Nanobody substitutions against a Sphingobacterium IPExxxVDY family protein

Target, an IPExxxVDY family protein from Sphingobacterium (possibly one domain of it): MNNYKIFCLDNSELAQYEAYSKGYRSDIYVLLNGEYYHLYFYNIIRLRQDFDCEFKDYGYFSVEPNLILVKEVKLDFIEKTVQMLISDSYFDRIRPVQIPSHHVEQLQDLI

Starting nanobody (both chains are numbered sequentially): DVQLVESGGGLVQPGGSLRLSCAASESIFGGYDMAWYRQGPGEQRELVAVIAYPRSRDYADSVKGRFTISRDNAKNMVYLLMSNLRPEDTAVYYCNRYRGEPWGQGTQVTVSS

Structure prediction before any mutation:
Amino acid sequence: MNNYKIFCLDNSELAQYEAYSKGYRSDIYVLLNGEYYHLYFYNIIRLRQDFDCEFKDYGYFSVEPNLILVKEVKLDFIEKTVQMLISDSYFDRIRPVQIPSHHVEQLQDLI
Amino acid sequence: DVQLVESGGGLVQPGGSLRLSCAASESIFGGYDMAWYRQGPGEQRELVAVIAYPRSRDYADSVKGRFTISRDNAKNMVYLLMSNLRPEDTAVYYCNRYRGEPWGQGTQVTVSS
Repeated sequence: MNNYKIFCLDNSELAQYEAYSKGYRSDIYVLLNGEYYHLYFYNIIRLRQDFDCEFKDYGYFSVEPNLILVKEVKLDFIEKTVQMLISDSYFDRIRPVQIPSHHVEQLQDLI
Repeated sequence: DVQLVESGGGLVQPGGSLRLSCAASESIFGGYDMAWYRQGPGEQRELVAVIAYPRSRDYADSVKGRFTISRDNAKNMVYLLMSNLRPEDTAVYYCNRYRGEPWGQGTQVTVSS
């Protein structure tokens, strides 16, 4: 049994709509076995857009292990994806992040 | 909590460039989107650019191709590089979390011949 929680910094309906519409969200934190992991989510359309911008400006796009590509950047897809990542032991392959205690107070339950 | 201080504004001729800086008093929680806004005389404050972690960016249509937002998390800095400036870019520019408060003093940019 995996005890985990998913947090964000803004769980408002507006933030959810913007994430879906823009095709990305970078304020997702997973608490798993006492450690926090920072994830950011893209759909393929937004990833292509950001690749083109980064390539134009810098000549490359850095693909990080905590970049997660999903079909739609929506709460139910994010939740299901995190569950699958846990079952696949994905978090064993990425580094946790350190969150100062006063920043922890700013985290909101995703759902 | 985090205080944000804007600088780098000034008087510049049309077609010129400026780089605005935003210094944070402490580390910015990396999951927050950071933004530049501007307010012209008698106008409402408007969004200019947003940057999400690590570097995903969005721009107002009026500045696309001319302005570039960036951030340096190691230095607690957010930047706005403005190129090909026009008189209508004249405004006080503000840095903040996207949809955040409160507002700082801003930095004045004046584009005039």

All structures and binding outcomes here are computed predictions, not measurements.

Round 1. With Tyr32Arg in CDR1 and Asp58Tyr in CDR2, the nanobody is predicted to bind much more weakly. Originally, its Tyr32 rests against target Leu9 and hydrogen-bonds to target Gln106, while its Asp58 forms salt bridges with target Lys22 and Arg46. The variant cannot be placed reliably, so either loss could be responsible.

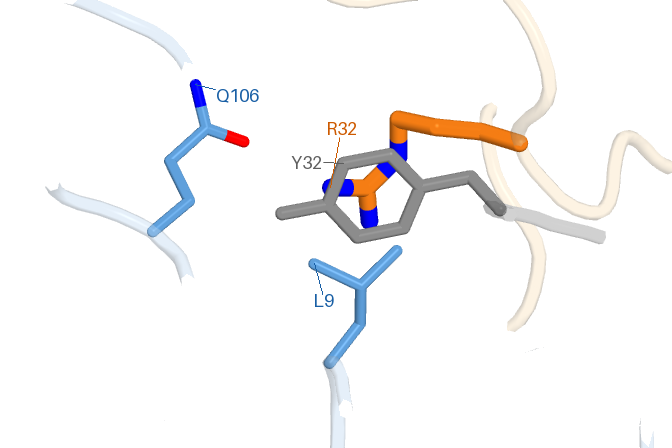
Tyr32Arg laid onto the earlier pose near target Leu9 and Gln106, with the old side chain gray, the new one orange and target residues blue. The close-ups each come from a single predicted structure, whose polar contacts are dashed; the text counts only contacts that most of the models share.

Round 2. Pairing Tyr32Phe with Arg99Lys in CDR3 gives a variant predicted to bind much more weakly. Binder Arg99 normally touches target Leu14 and forms a salt bridge with target Glu18. Again no trustworthy pose emerges. Both substitutions look conservative, but phenylalanine lacks a hydroxyl for hydrogen bonding and lysine has less reach than arginine, and either could matter.

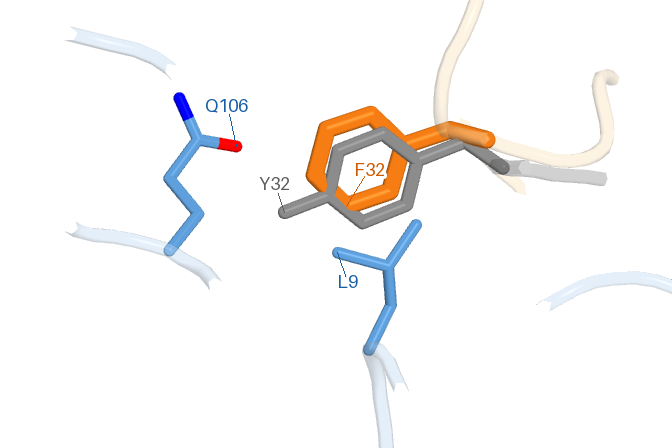
Tyr32Phe laid onto the earlier pose near target Leu9 and Gln106.

Round 3. Gly31Ala, alone in CDR1, is predicted to bind more weakly. The glycine backbone hydrogen-bonds to target Tyr29, whereas alanine only rests against that residue. This suggests the loop needs glycine's small size or backbone freedom to sit well here.

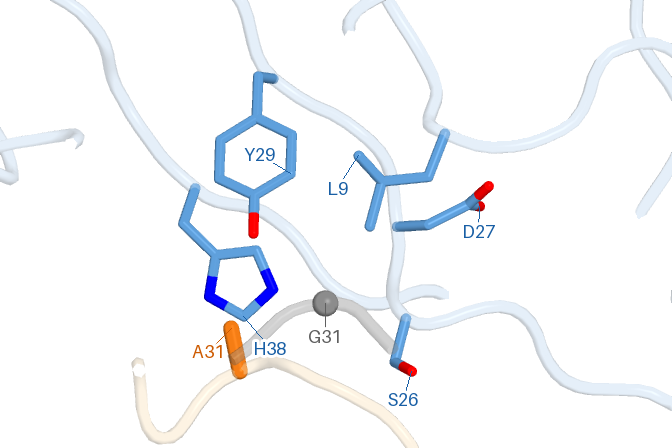
Gly31Ala with target Leu9, Ser26, Asp27, Tyr29 and His38.

Round 4. The CDR1 pair Ile28Thr and Gly31Pro is predicted to bind much more weakly. Binder Ile28 has no lasting target contact to lose, so suspicion falls on proline, which restricts the backbone where glycine bonds to target Tyr29. With no reliable pose for the variant, that remains an inference.

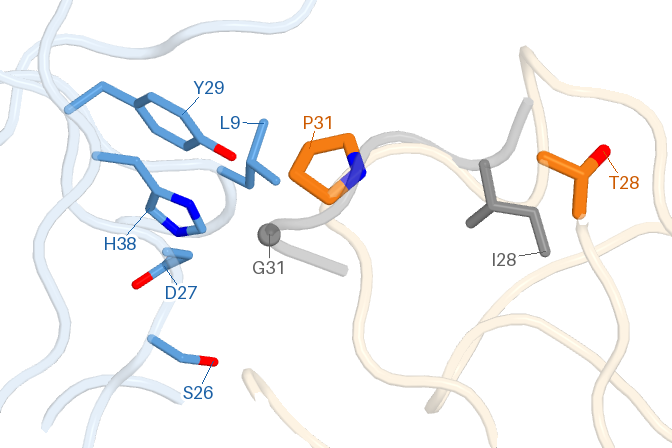
Gly31Pro and Ile28Thr laid onto the earlier pose near target Tyr29 and His38.

Round 5. Phe29Met and Asp33Glu, both in CDR1, are predicted to bind more tightly, and this variant becomes the parent sequence. Methionine keeps phenylalanine's contacts with target Leu9, Tyr29, Ile99 and His103, trading Leu107 for Gln106. Aspartate only grazed target Tyr24 and Ser26, but the longer glutamate reaches a salt bridge with target Lys22, which binder Asp58 gives up. Binder Glu26 also gains a hydrogen bond to target His102. Either substitution could supply the gain.

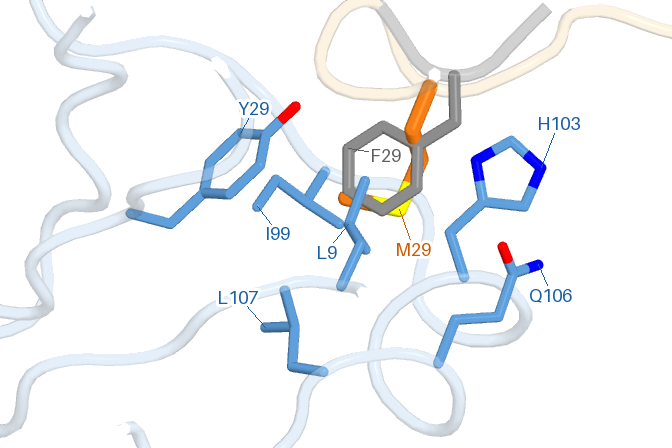
Phe29Met among target Leu9, Tyr29, Ile99, His103, Gln106 and Leu107.

Round 6. Combining Glu26Arg in CDR1 with Tyr98Pro in CDR3, the nanobody is predicted to bind more weakly than the parent sequence. Arginine touches target His102 without glutamate's hydrogen bond, and proline loses tyrosine's hydrogen bond and packing with target Glu18. Binder Arg99 picks up a salt bridge with target Asp10, apparently too little to compensate.

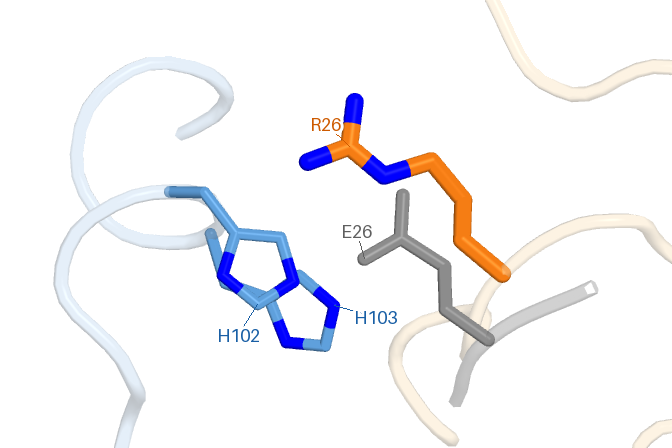
Glu26Arg beside target His102 and His103.

Round 7. Gly31Tyr and Arg55Tyr together are predicted to bind much more weakly. In CDR2, Tyr55 replaces a salt bridge to target Glu54 with broad contacts that include target Leu47, Phe61 and Leu67. Binder Tyr31 leaves target Tyr29 for Ile99, Pro100 and His103. The pose shifts, and binder Met29 loses target Leu9, Tyr29 and Ile99, so the new contacts probably cost more than they bring.

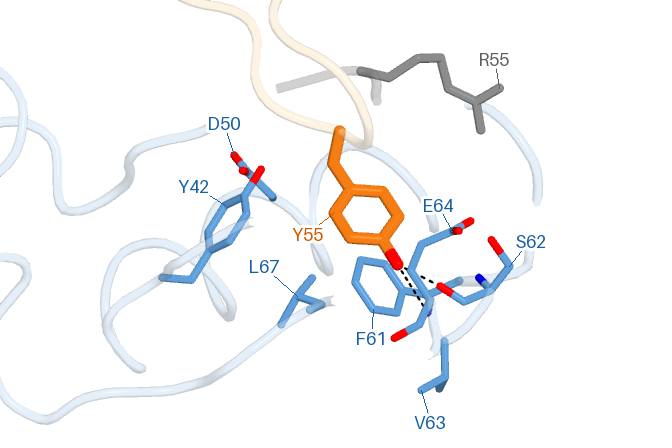
Arg55Tyr near target Tyr42, Asp50, Phe61, Glu64 and Leu67.

Round 8. A variant carrying Gly31Leu and Tyr32Asp is predicted to bind much more weakly. Leucine touches target His38 but lacks the backbone bond to target Tyr29. Aspartate hydrogen-bonds to target His102 and His103, abandoning tyrosine's contacts with Leu9 and Gln106. Binder Met29 also loses target Leu9 and Tyr29, suggesting that CDR1 is pulled off its hydrophobic patch.

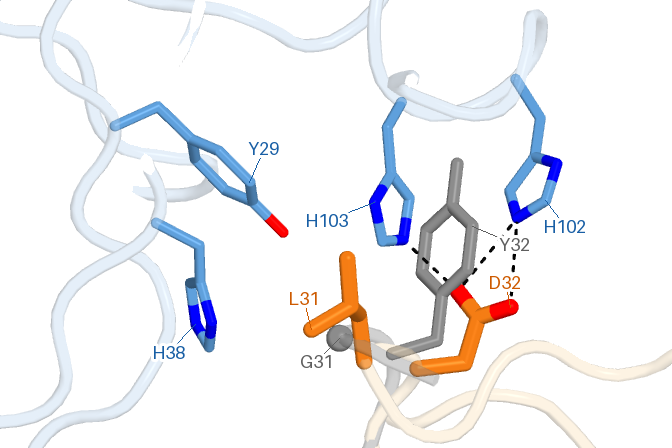
Gly31Leu and Tyr32Asp with target Tyr29, His38, His102 and His103, the old binder laid onto the new pose.

Round 9. Gly30Ile, by itself in CDR1, is predicted to bind more tightly and is carried forward. Glycine only brushed target Tyr29 and His38, while isoleucine sits against His38. The added packing may help, as may the stiffer backbone of a branched residue. Unlike its neighbor at 31, this glycine appears to have room for a side chain.

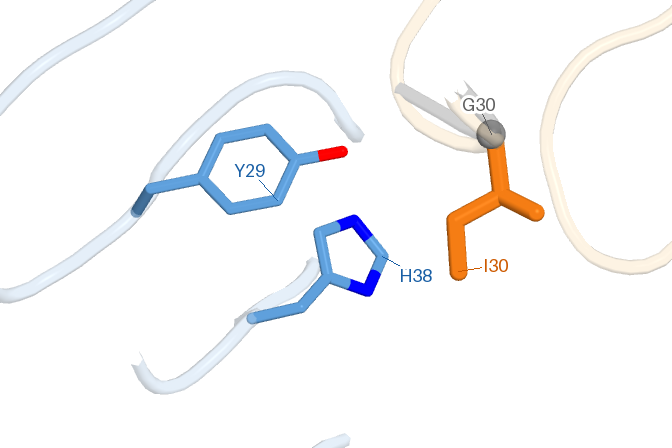
Gly30Ile beside target Tyr29 and His38.

Round 10. With Asp58Glu and Arg99Leu, the design is predicted to bind much more weakly. Glutamate retains the salt bridge with target Arg46, but neighboring binder Arg57 loses its backbone bond to that residue. Leucine still touches target Leu14 but cannot pair with target Glu18. Both the lost charge and a disturbed CDR2 are plausible causes.

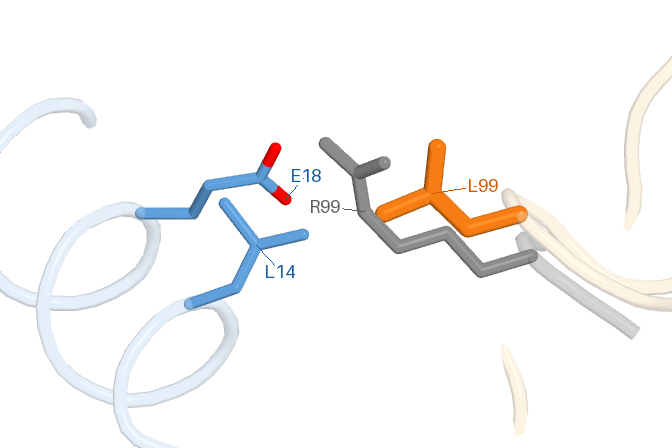
Arg99Leu beside target Leu14 and Glu18.

Round 11. Gly31Ile plus Asp58Thr is predicted to bind much more weakly. Isoleucine keeps the backbone bond to target Tyr29 and touches target His103, yet binder Met29 loses target Leu9, Tyr29 and Ile99. Preserving that bond thus seems insufficient when the loop is crowded. Threonine, meanwhile, reduces the salt bridge with target Arg46 to a neutral hydrogen bond.

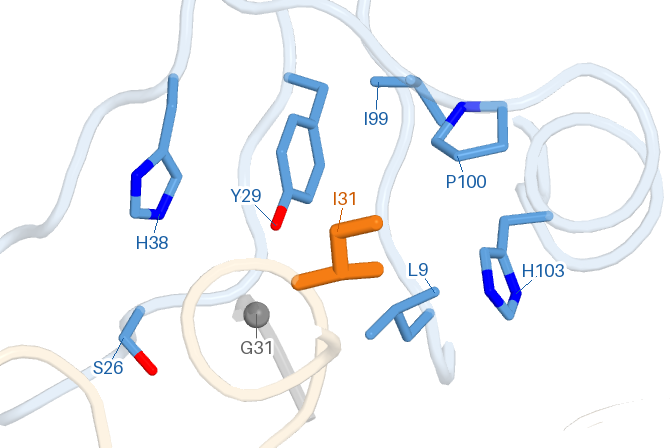
Gly31Ile near target Leu9, Tyr29, Ile99 and His103.

Round 12. On its own, Asp58Trp is predicted to bind much more weakly. The salt bridge with target Arg46 disappears, and tryptophan finds no stable contact in return. Binder Arg57 moves against target Tyr58, losing its backbone bond to target Arg46 and its salt bridge with target Asp57. A short acid at binder position 58 probably both complements the local charge and keeps CDR2 seated.

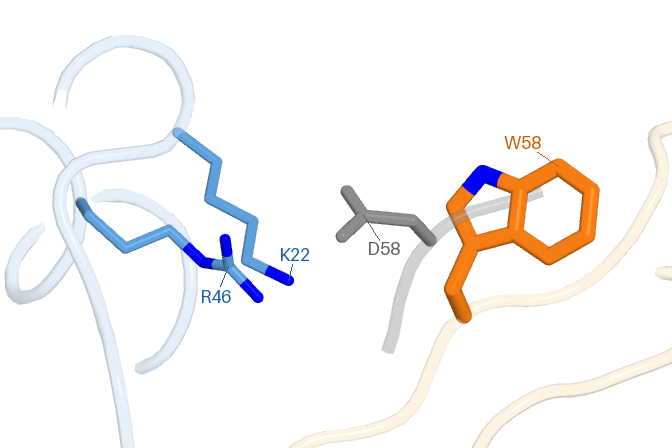
Asp58Trp near target Lys22 and Arg46.

Round 13. Tyr98Glu is predicted to bind more weakly than the parent sequence. Tyrosine hydrogen-bonded to target Glu18, and glutamate now places a negative charge beside it. That repulsion and the lost bond likely outweigh the new salt bridges from binder Glu98 to target Lys22 and from binder Arg99 to target Asp10.

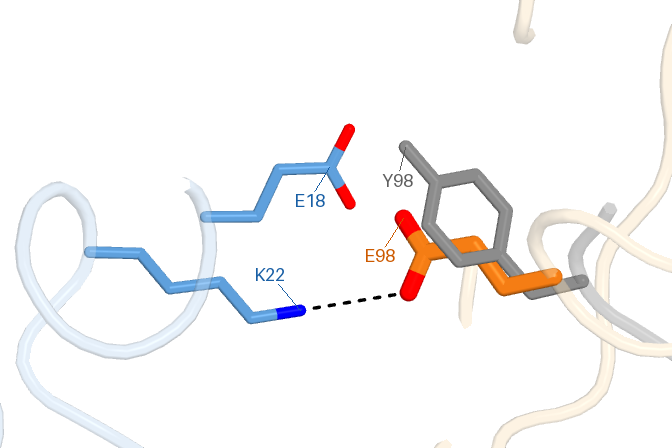
Tyr98Glu with target Glu18 and Lys22.

Round 14. Ala52Gly in CDR2, together with Tyr98His, is predicted to bind more tightly and gives the new parent sequence. Histidine preserves the hydrogen bond to target Glu18, while glycine gives up most of alanine's contact with target Tyr24. Elsewhere, binder Tyr53 gains a hydrogen bond to target Glu64, binder Asp58 regains target Lys22, and the Gly31 backbone bonds to target Ser26. Smaller side chains may let the loops settle closer, though neither substitution is tested alone.

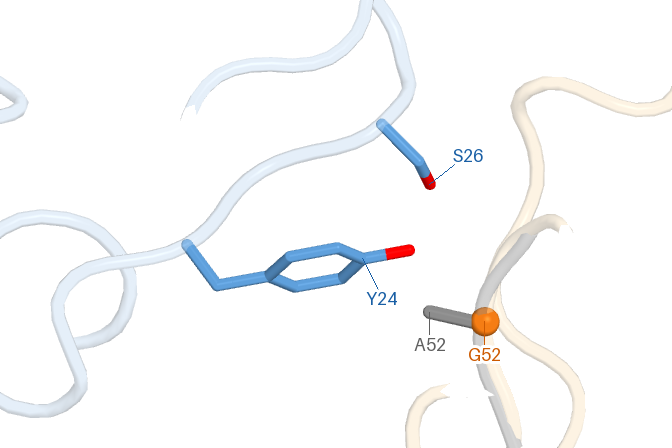
Ala52Gly beside target Tyr24 and Ser26.

Round 15. The CDR1 substitutions Tyr32His and Glu33Ser yield a design predicted to bind much more weakly. They remove the tyrosine that contacts target Leu9 and Gln106 and the acid that pairs with target Lys22. The shorter replacements may not reach those partners, but the pose is too uncertain to tell.

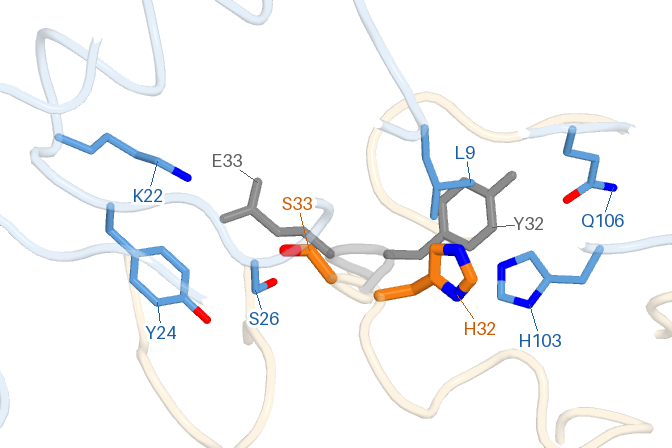
Tyr32His and Glu33Ser near target Leu9, Lys22 and Gln106.

Round 16. Tyr53Phe with Ser56Arg, both in CDR2, is predicted to bind much more weakly. Phenylalanine still lies against target His38 and Tyr40 but loses the hydrogen bond to target Glu64. Arginine forfeits serine's hydrogen bonds to target Arg46 and Asp50 and brings positive charge close to target Lys22 and Arg46, which is probably unfavorable.

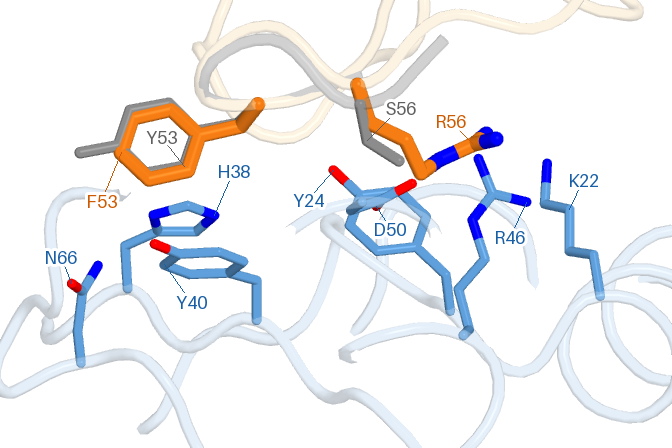
Ser56Arg and Tyr53Phe with target Lys22, His38, Tyr40, Arg46 and Asp50.

Round 17. Given Glu26Met and Gly52Tyr, the nanobody is predicted to bind much more weakly. Methionine touches target His102 without hydrogen-bonding to it. Tyrosine gains a hydrogen bond to target Lys22 and contact with target Tyr24, but the bonds to target Ser26, Glu64 and Lys22 gained in round 14 all vanish. The large ring may be wedging the loops away.

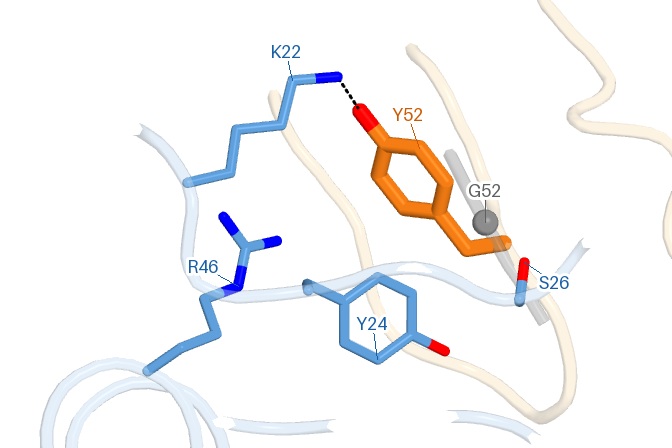
Gly52Tyr among target Lys22, Tyr24, Ser26 and Arg46.

Round 18. Ile30Ser, with Arg97Tyr in CDR3, is predicted to bind about as tightly as the parent sequence, which is kept. Serine gives up most of the contact with target His38. Arginine only skimmed target Gln106, and tyrosine makes no lasting contact. The contacts do not explain why losing isoleucine is tolerated, so its packing may matter less than round 9 suggests.

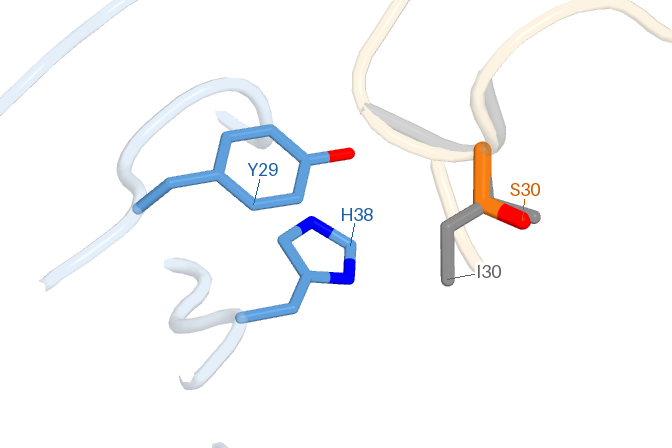
Ile30Ser beside target Tyr29 and His38.

Round 19. Glu26Phe and Ser56Thr together are predicted to bind much more weakly. Phenylalanine loses contact with target His102. Threonine keeps target Tyr24 and Asp50 but hydrogen-bonds to target Tyr42 in place of Arg46, and binder Tyr53 loses its bond to target Glu64. Even an extra methyl may unsettle CDR2, though the two effects cannot be separated.

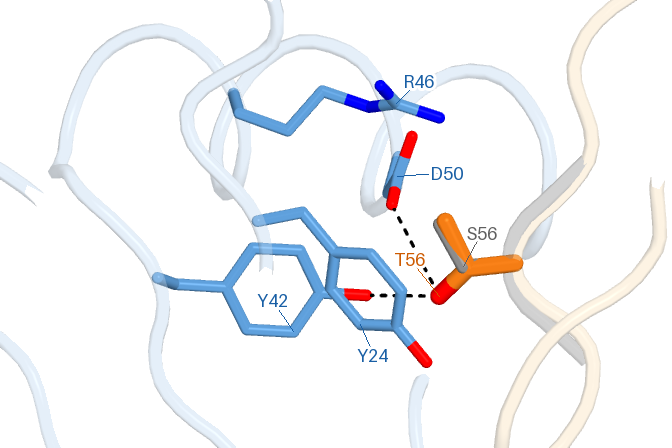
Ser56Thr among target Tyr24, Tyr42, Arg46 and Asp50.

The best design comes from round 14 and carries Phe29Met, Gly30Ile, Asp33Glu, Ala52Gly and Tyr98His. It is predicted to bind much more tightly than the starting nanobody, with a confidently modeled interface.

Final sequence: DVQLVESGGGLVQPGGSLRLSCAASESIMIGYEMAWYRQGPGEQRELVAVIGYPRSRDYADSVKGRFTISRDNAKNMVYLLMSNLRPEDTAVYYCNRHRGEPWGQGTQVTVSS

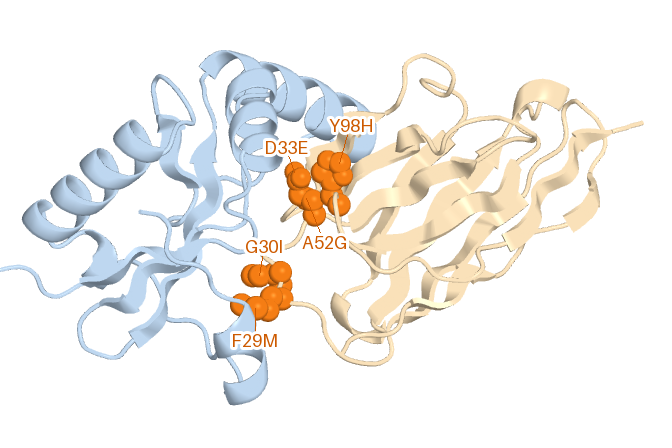
The final complex, with the target pale blue, the binder pale orange and side chains that differ from the start as orange spheres.

In CDR1, the predictions favor a hydrophobic side chain such as Met29 against target Leu9, Tyr29 and Ile99, with binder Tyr32 covering target Leu9 and bonding to Gln106. Binder position 31 is best left as glycine, while position 30 accepts isoleucine and seems more forgiving. Glutamates at binder positions 26 and 33 suit target His102 and Lys22, respectively.

In CDR2, they favor a small residue at 52, Tyr53 against target His38 and Tyr40 with a bond to Glu64, and Ser56 bridging target Arg46 and Asp50. Binder Arg55 and Arg57 complement target Glu54 and Asp57, and binder Asp58 meets target Lys22 and Arg46. In CDR3, target Glu18 is best served by a hydrogen-bonding ring at 98 and arginine at 99.

The predictions argue against crowding binder positions 31, 52 and 56, placing like charges together, or gaining contacts at the price of unseating a loop. The clearest evidence comes from the single substitutions at binder positions 30, 31, 58 and 98; the other preferences rest on paired substitutions or modeled contacts and are less certain.